Interviewer: The target is deoxynucleotide monophosphate kinase from Ralstonia.

Target sequence: MLIGLTGPAQSGKDTAAQHLRAHHGFRQIAFADPLRAMLMAAFALTRADFEPGRKEEVLPEVGKSPRQLMQSLGTEWGRQLVHPDVWVRLAEDTILAECITNGRSVVVSDVRMENEADMIRKHGGIVIHLHRAAARRVNPHSSERGIAVHGGDIEVFNNGRPEALFEQLDAVVLAALESAEARV

Starting binder: GRERLRRIFEREARAFRRSGRRLRPPSPETERALRLYTARALDAIAALLRETGSPARLERLYRKIAAFLVEIAGDPALARRYFELVLERVDR

This is the structural model for those sequences.
Amino acid sequence: MLIGLTGPAQSGKDTAAQHLRAHHGFRQIAFADPLRAMLMAAFALTRADFEPGRKEEVLPEVGKSPRQLMQSLGTEWGRQLVHPDVWVRLAEDTILAECITNGRSVVVSDVRMENEADMIRKHGGIVIHLHRAAARRVNPHSSERGIAVHGGDIEVFNNGRPEALFEQLDAVVLAALESAEARV
Amino acid sequence: GRERLRRIFEREARAFRRSGRRLRPPSPETERALRLYTARALDAIAALLRETGSPARLERLYRKIAAFLVEIAGDPALARRYFELVLERVDR
């Protein structure tokens, strides 16, 4: 099964992804994974270098922070020089490997762009739009816009206790499993 | 067409038989897992069929599907039934 999570900051995307991993055995994937891997190999960095705080610290040998390196590698090299969809195409290959070769369900918790959502839908995945009234109050100035809701997408409202969010996610997973079995 | 894909499946079935592993007894749980995996396989095939110029990539996908059907089933005869189901559904 393939799920993409989208929504504003503090909408509960990380909580939703953790529930899917812990309760339904999903593998979590991020579009930024290959960028971090490339920088870790090239600059001998570790995962700790990409955590909040350290991500902003300038590396003395190059005069750039891990955040700045991610931005230039991702945008100026990847999307501008290589291909606008390069990171989406790499994630697609990883998703196919996990779903088909390893037989695992996949959640992508950082869907932020239309081409990312389109790739998920192309593979029969479900795009879930998380909404939270508290997130609306916190993010009138969000740096990026949301993704348009398409037919077949699911909207989940995270305005109550975490258990209400989990029940909605469990219902989505159950309905998708039933639909998949019916198609066979 | 389909004969080439069936030869891909039979290669995986032969690898299983040469491995000496015991056949897994049939169970409702195994068949449910096969149905769920078959649905994923069909979605992946449909996605690749929308792309032009990818016959090698599609062949590799079918090889991976054949291998994993045999792994889930633990029985090449059972796995073959689901591989044929994949071929039948793709033609629709």

Designer: Every structure and binding outcome here is a computational prediction, not a measurement.

Interviewer: The first mutant has Ala44Met and Glu51Asp. The binder's Ala44, in helix 2, touches the target's Ile100, while its loop residue Glu51 forms a salt bridge with Lys122 near the like-charged Glu92. Would I regret ordering it?

Designer: Probably, as predicted binding falls sharply. No reliable bound arrangement emerges, so contacts cannot tell us why. The starting design remains the incumbent.

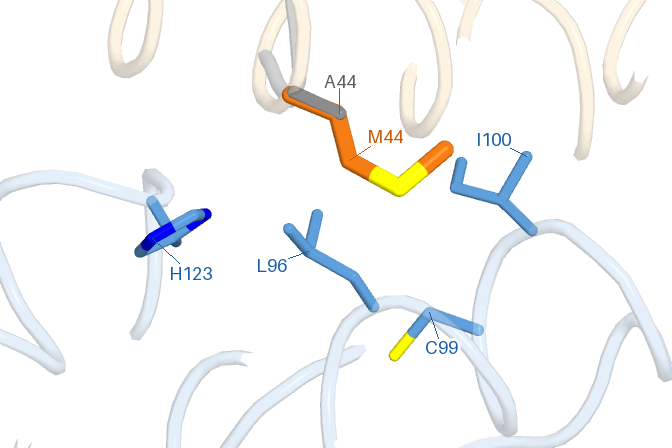
Ala44Met, overlaid on the starting pose near the target's Leu96, Cys99, Ile100 and His123, with the old side chain gray, the new one orange and target residues blue. Dashes in these pictures mark polar contacts in a single prediction; a bond that most other predictions lack is treated as absent in the text.

Interviewer: Now Ala44Met comes with Arg35Lys. Arg35, also in helix 2, pairs with the target's Glu181 and rests on Val184. Should this bind worse than the incumbent?

Designer: Yes, far worse in the prediction, again without a dependable pose. Both mutants share Met44, but neither tests it alone.

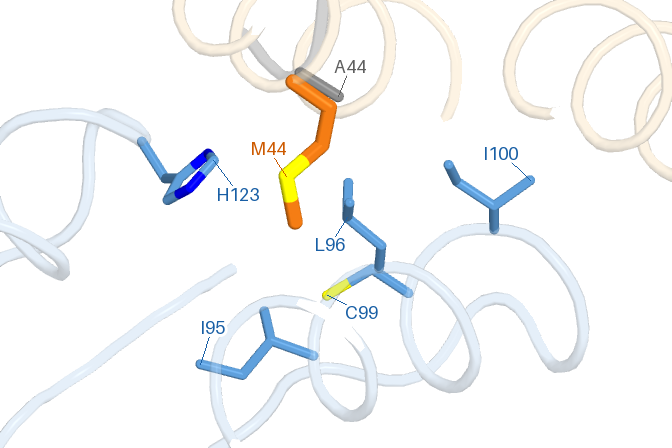
Ala44Met beside the target's Ile95, Leu96, Cys99, Ile100 and His123.

Interviewer: In helix 2, Arg40 hydrogen-bonds to the target's Gly103 backbone, and Asp43 touches Gly124 and pairs with Arg183. What would you anticipate from Arg40Asn with Asp43Gly?

Designer: A steep predicted decline, with the binder's placement uncertain. Glycine removes a charge and tends to loosen helices, and asparagine has little reach, so either could contribute.

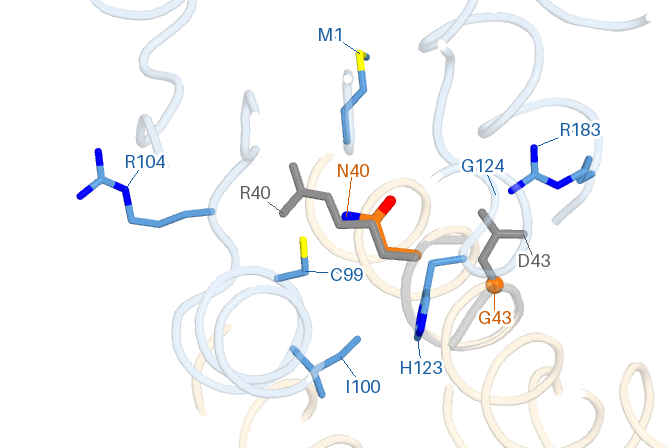
Arg40Asn and Asp43Gly, overlaid on the starting pose near the target's Met1, Cys99, Gly124 and Arg183.

Interviewer: If Arg40Gln and Glu51Asp alter the residues meeting the target's Gly103 and Lys122, should we expect improvement?

Designer: Yes, improvement is predicted, and this becomes the incumbent. Gln40 hydrogen-bonds to the target backbone at Met1 and Cys99, while Asp51 keeps the salt bridge and the neighboring like charge. The contacts change at position 40, which suggests that a shorter, neutral side chain fits there, though Asp51 may share the credit.

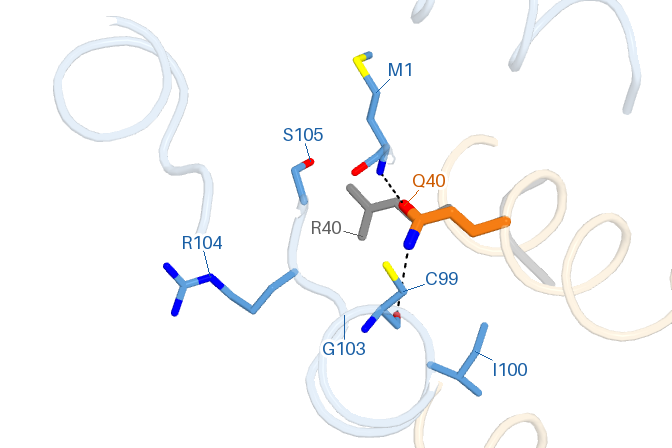
Arg40Gln near the target's Met1, Cys99, Ile100 and Gly103.

Interviewer: Take that incumbent with Ala44Met and Phe68Lys. Ala44 touches the target's Ile100, and Phe68, in helix 3, lies over Thr101, Asn102 and Gly103. Would binding stay the same?

Designer: No, it is predicted to increase, so both mutations carry forward. Met44 reaches the target's Leu96, Cys99, Ile100 and His123. Lys68 hydrogen-bonds to the Thr101 backbone and touches Asn102, although Gln40 loses its bond to Cys99 and Asp43 a contact with His123. Methionine plausibly covers greasy surface that alanine cannot reach. Given its earlier showings, it may need Gln40 or Lys68 alongside it.

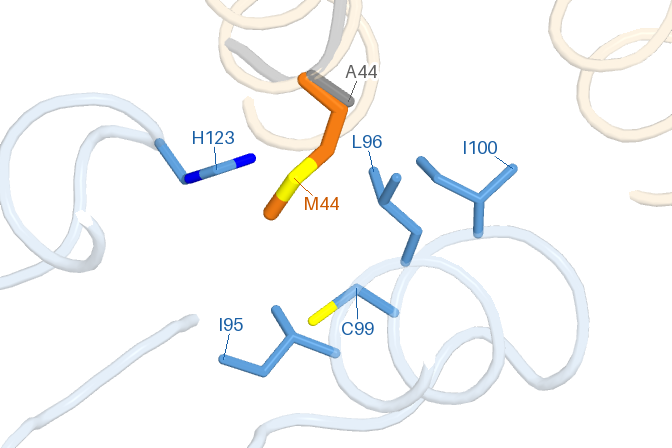
Ala44Met among the target's Ile95, Leu96, Cys99, Ile100 and His123.

Interviewer: In helix 2, Leu36 sits against the target's Leu177 and Glu181, and Ala47 against Lys122 and His123. With Leu36Phe and Ala47Leu, is the complex more or less stable?

Designer: Much less stable, as modelled. Phe36 meets Met1, Leu177 and Ala180, Leu47 keeps alanine's partners, and the binder's Arg35 loses its salt bridge to Glu181. The added bulk may nudge helix 2 out of place.

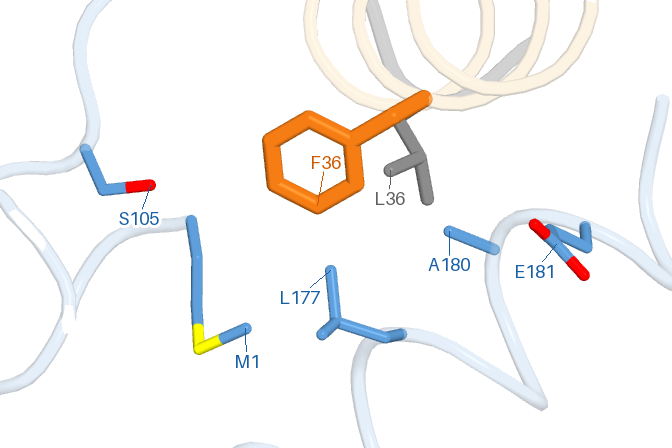
Leu36Phe near the target's Met1, Leu177, Ala180 and Glu181.

Interviewer: Gln40 now bonds to the target's Met1 backbone and touches Cys99, while Met44 covers the patch around Ile100. Is Gln40Met with Met44Val an order I'd regret?

Designer: Probably, since computed binding is far weaker. The binder shifts: Val44 lands on the target's Leu177, Ala180 and Glu181, Met40 only grazes Val184, and the binder's Arg89 loses its hold on Arg183 and Val184. Perhaps short, branched valine cannot anchor the helix as Met44 does, but the lost glutamine could matter too.

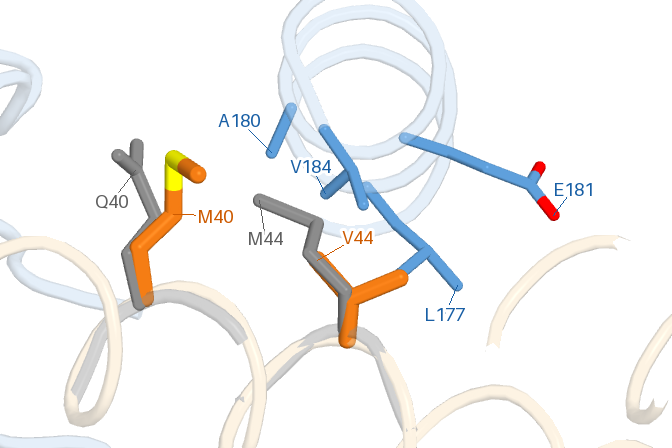
Met44Val and Gln40Met near the target's Leu177, Ala180, Glu181 and Val184, with the old binder overlaid on the new pose.

Interviewer: Asp43 pairs with the target's Arg183, and Lys64, in helix 3, just brushes Ile100 and Thr101. Should Asp43Glu with Lys64Thr bind worse than the incumbent?

Designer: Yes, it is expected to bind worse. Thr64 settles against Ile100 and Thr101, while Glu43 touches His123 and Gly124 but loses the salt bridge. Gln40 gains a bond to the target's His123 backbone, Lys68 loses its bond to Thr101, and Arg89 leaves Val184. These exchanges point to no single cause.

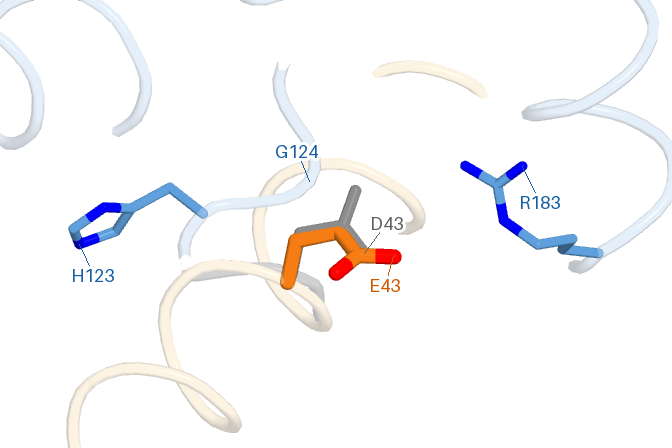
Asp43Glu beside the target's His123, Gly124 and Arg183.

Interviewer: What do you anticipate from Asp43Pro, at that same salt bridge, with Leu85His? Leu85, in helix 4, touches the target's Val184.

Designer: Essentially no predicted change, so the incumbent stays. Pro43 touches His123 and Gly124, and His85 still meets Val184. Gln40 regains its bond to Cys99, while Arg89 leaves Val184. The Arg183 salt bridge therefore seems dispensable, and its loss is unlikely to explain the previous mutant by itself. Proline's tolerance is surprising, as it usually disrupts helices.

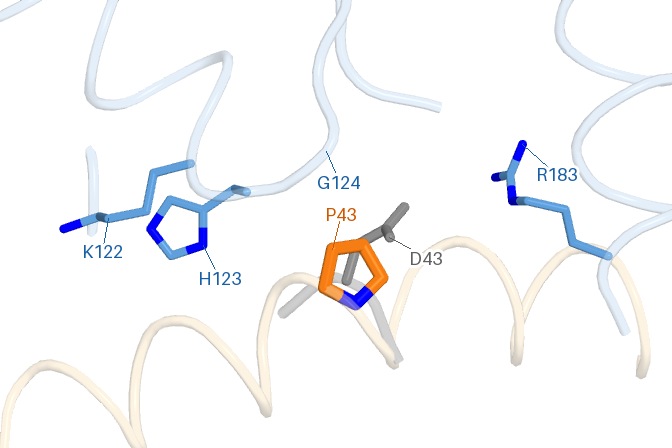
Asp43Pro near the target's Lys122, His123, Gly124 and Arg183.

Interviewer: Arg32, in helix 2, forms a salt bridge with the target's Glu181, and Gln40 meets Met1 and Cys99. Should Arg32Met with Gln40Val improve the binder?

Designer: No, expect a large decline, with no trustworthy pose. Methionine cannot pair with glutamate, and valine is a poor helix former, but these are only candidate explanations.

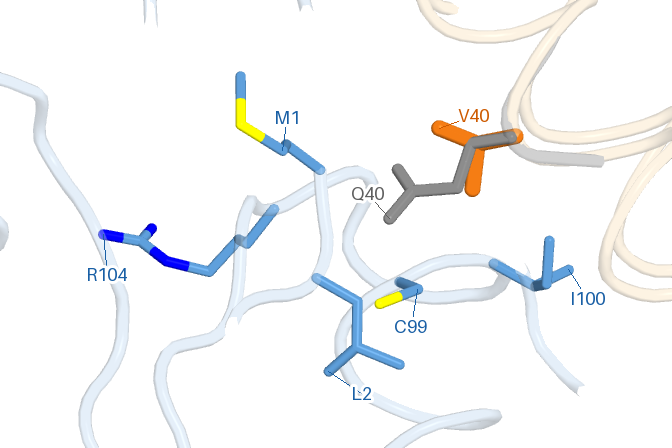
Gln40Val, overlaid on the incumbent's pose near the target's Met1, Leu2, Cys99 and Ile100.

Interviewer: Ala47 rests on the target's Lys122 and His123. Arg89, in helix 4, bonds to the Arg183 backbone and touches Val184. Would Ala47Gln with Arg89Phe leave binding unchanged?

Designer: No, predicted binding drops heavily, and no convincing complex forms. Glutamine may crowd a spot sized for alanine, and phenylalanine's side chain cannot supply that hydrogen bond.

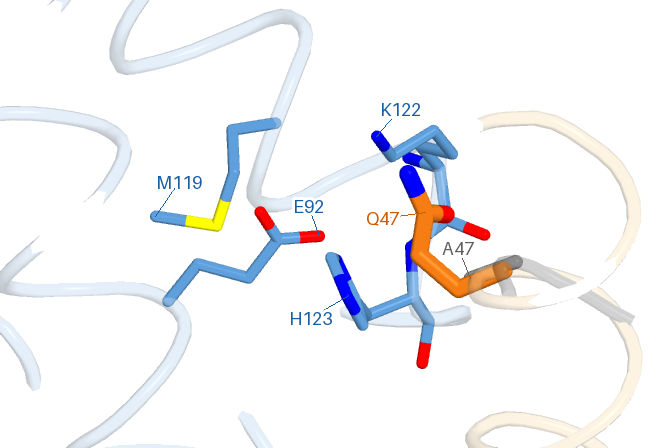
Ala47Gln, overlaid on the incumbent's pose near the target's Glu92, Met119, Lys122 and His123.

Interviewer: Arg35 and Asp51 pair with the target's Glu181 and Lys122, respectively. Do Arg35His and Asp51Val make the complex more or less stable?

Designer: Far less stable, by prediction. His35 keeps only Val184, and Val51 has no lasting target contact. The binder's Leu36 also leaves Glu181, though Lys68 picks up Gly103. Losing salt bridges at both ends of this stretch is a plausible cause.

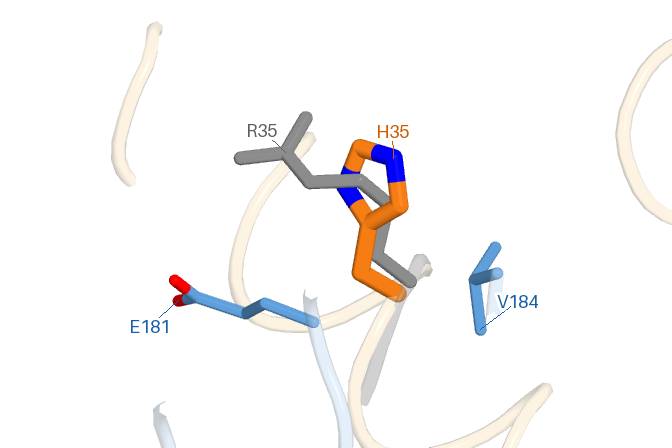
Arg35His beside the target's Glu181 and Val184.

Interviewer: Would I regret Leu36Phe with Gln40Asn? They replace the residues facing the target's Leu177 and Glu181, and its Met1 and Cys99.

Designer: Probably, for modelled binding is much poorer. Phe36 again meets Met1, Leu177 and Ala180, while Asn40 scarcely reaches Met1 and Ile100. The binder's Arg32 loses its salt bridge to Glu181, and Lys68 its bond to Thr101. Both Phe36 mutants lose a Glu181 pairing, hinting that the ring disturbs this corner, and asparagine may simply be too short.

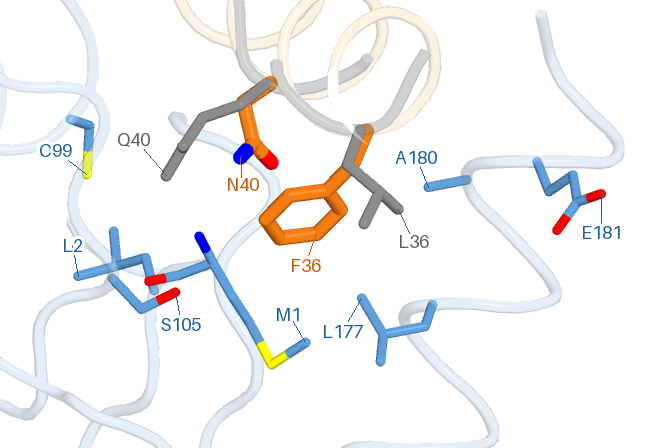
Leu36Phe and Gln40Asn near the target's Met1, Cys99, Leu177 and Glu181.

Interviewer: In helix 3, Leu61 touches the target's Ile100, and Lys64 skims Ile100 and Thr101. Should Leu61Tyr with Lys64Ala bind worse than the incumbent?

Designer: No, it is predicted to bind better, and it becomes the incumbent. Tyr61 covers Leu96 and Ile100, and Ala64 meets Thr101. Other binder residues close in too: Met44 on the target's Leu2, Leu48 on Leu96 and Ile65 on Ile100. Lys68 loses its Thr101 bond. A broader ring beside a smaller neighbor may let the hydrophobic surfaces fit more closely, though neither mutation is tested alone.

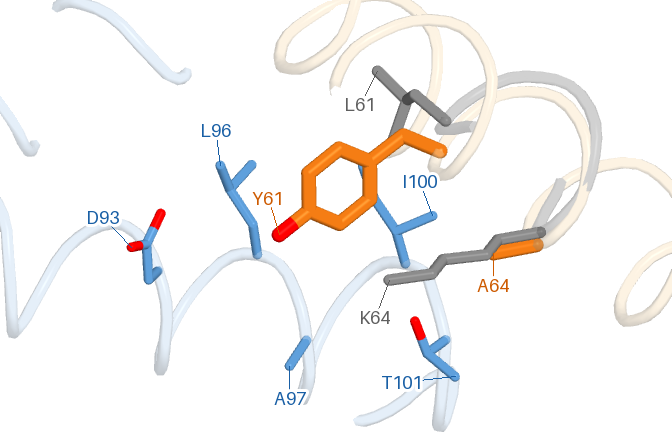
Leu61Tyr and Lys64Ala near the target's Leu96, Ala97, Ile100 and Thr101.

Interviewer: Gln40 and Arg89 hydrogen-bond to the target backbone at Met1 and Arg183, respectively. What would you anticipate from Gln40Leu with Arg89Lys?

Designer: About the same predicted binding, so neither is kept. Leu40 nestles against Met1 and Cys99, Lys89 preserves the Arg183 bond and touches Val184, and Met44 gains a backbone hydrogen bond to the target's His123. Gln40's own bond thus looks replaceable, and its size and fit may matter more.

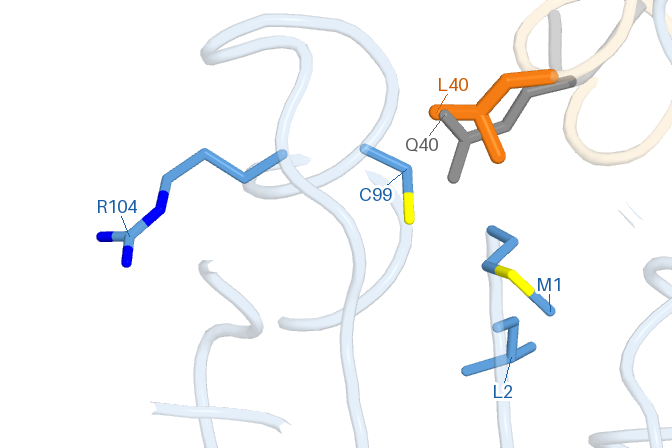
Gln40Leu near the target's Met1, Leu2, Cys99 and Arg104.

Interviewer: Which design comes out best overall?

Designer: The one carrying Arg40Gln, Ala44Met, Glu51Asp, Leu61Tyr, Lys64Ala and Phe68Lys. It has a confidently modelled interface and is predicted to bind far better than the start.

Final binder: GRERLRRIFEREARAFRRSGRRLRPPSPETERALRLYTAQALDMIAALLRDTGSPARLERYYRAIAAKLVEIAGDPALARRYFELVLERVDR

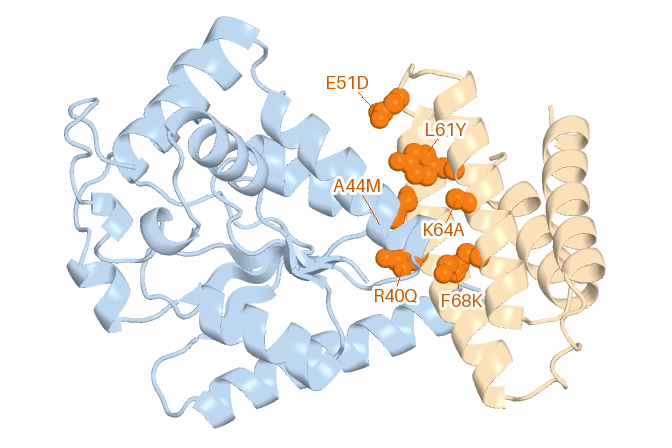
The whole final complex, with the target pale blue, the binder pale orange and side chains that differ from the start as orange spheres.

Interviewer: So what does this target want from a binder?

Designer: The predictions favor hydrophobic cover over the target's Leu96, Cys99 and Ile100, supplied by the binder's Met44 and Tyr61 with Leu48 and Ile65. Small Ala64 and polar Lys68 suit the edge at Thr101 and Asn102, and Tyr37 bonds to the Ile100 backbone. Position 40 takes a medium-sized glutamine or leucine against the target's Met1 and Cys99.

Around that center, they favor keeping Arg32 and Arg35 opposite the target's Glu181, an acidic residue at 51 opposite Lys122, and arginine or lysine at 89 to reach the Arg183 backbone. Positions 43 and 85 look more forgiving.

They discourage phenylalanine at 36, larger residues at 47, asparagine or valine at 40, valine at 44 and removal of the Glu181 and Lys122 salt bridges. Every mutant carries paired mutations, so these preferences are inferences, and Met44 shows how differently one mutation can fare in different company.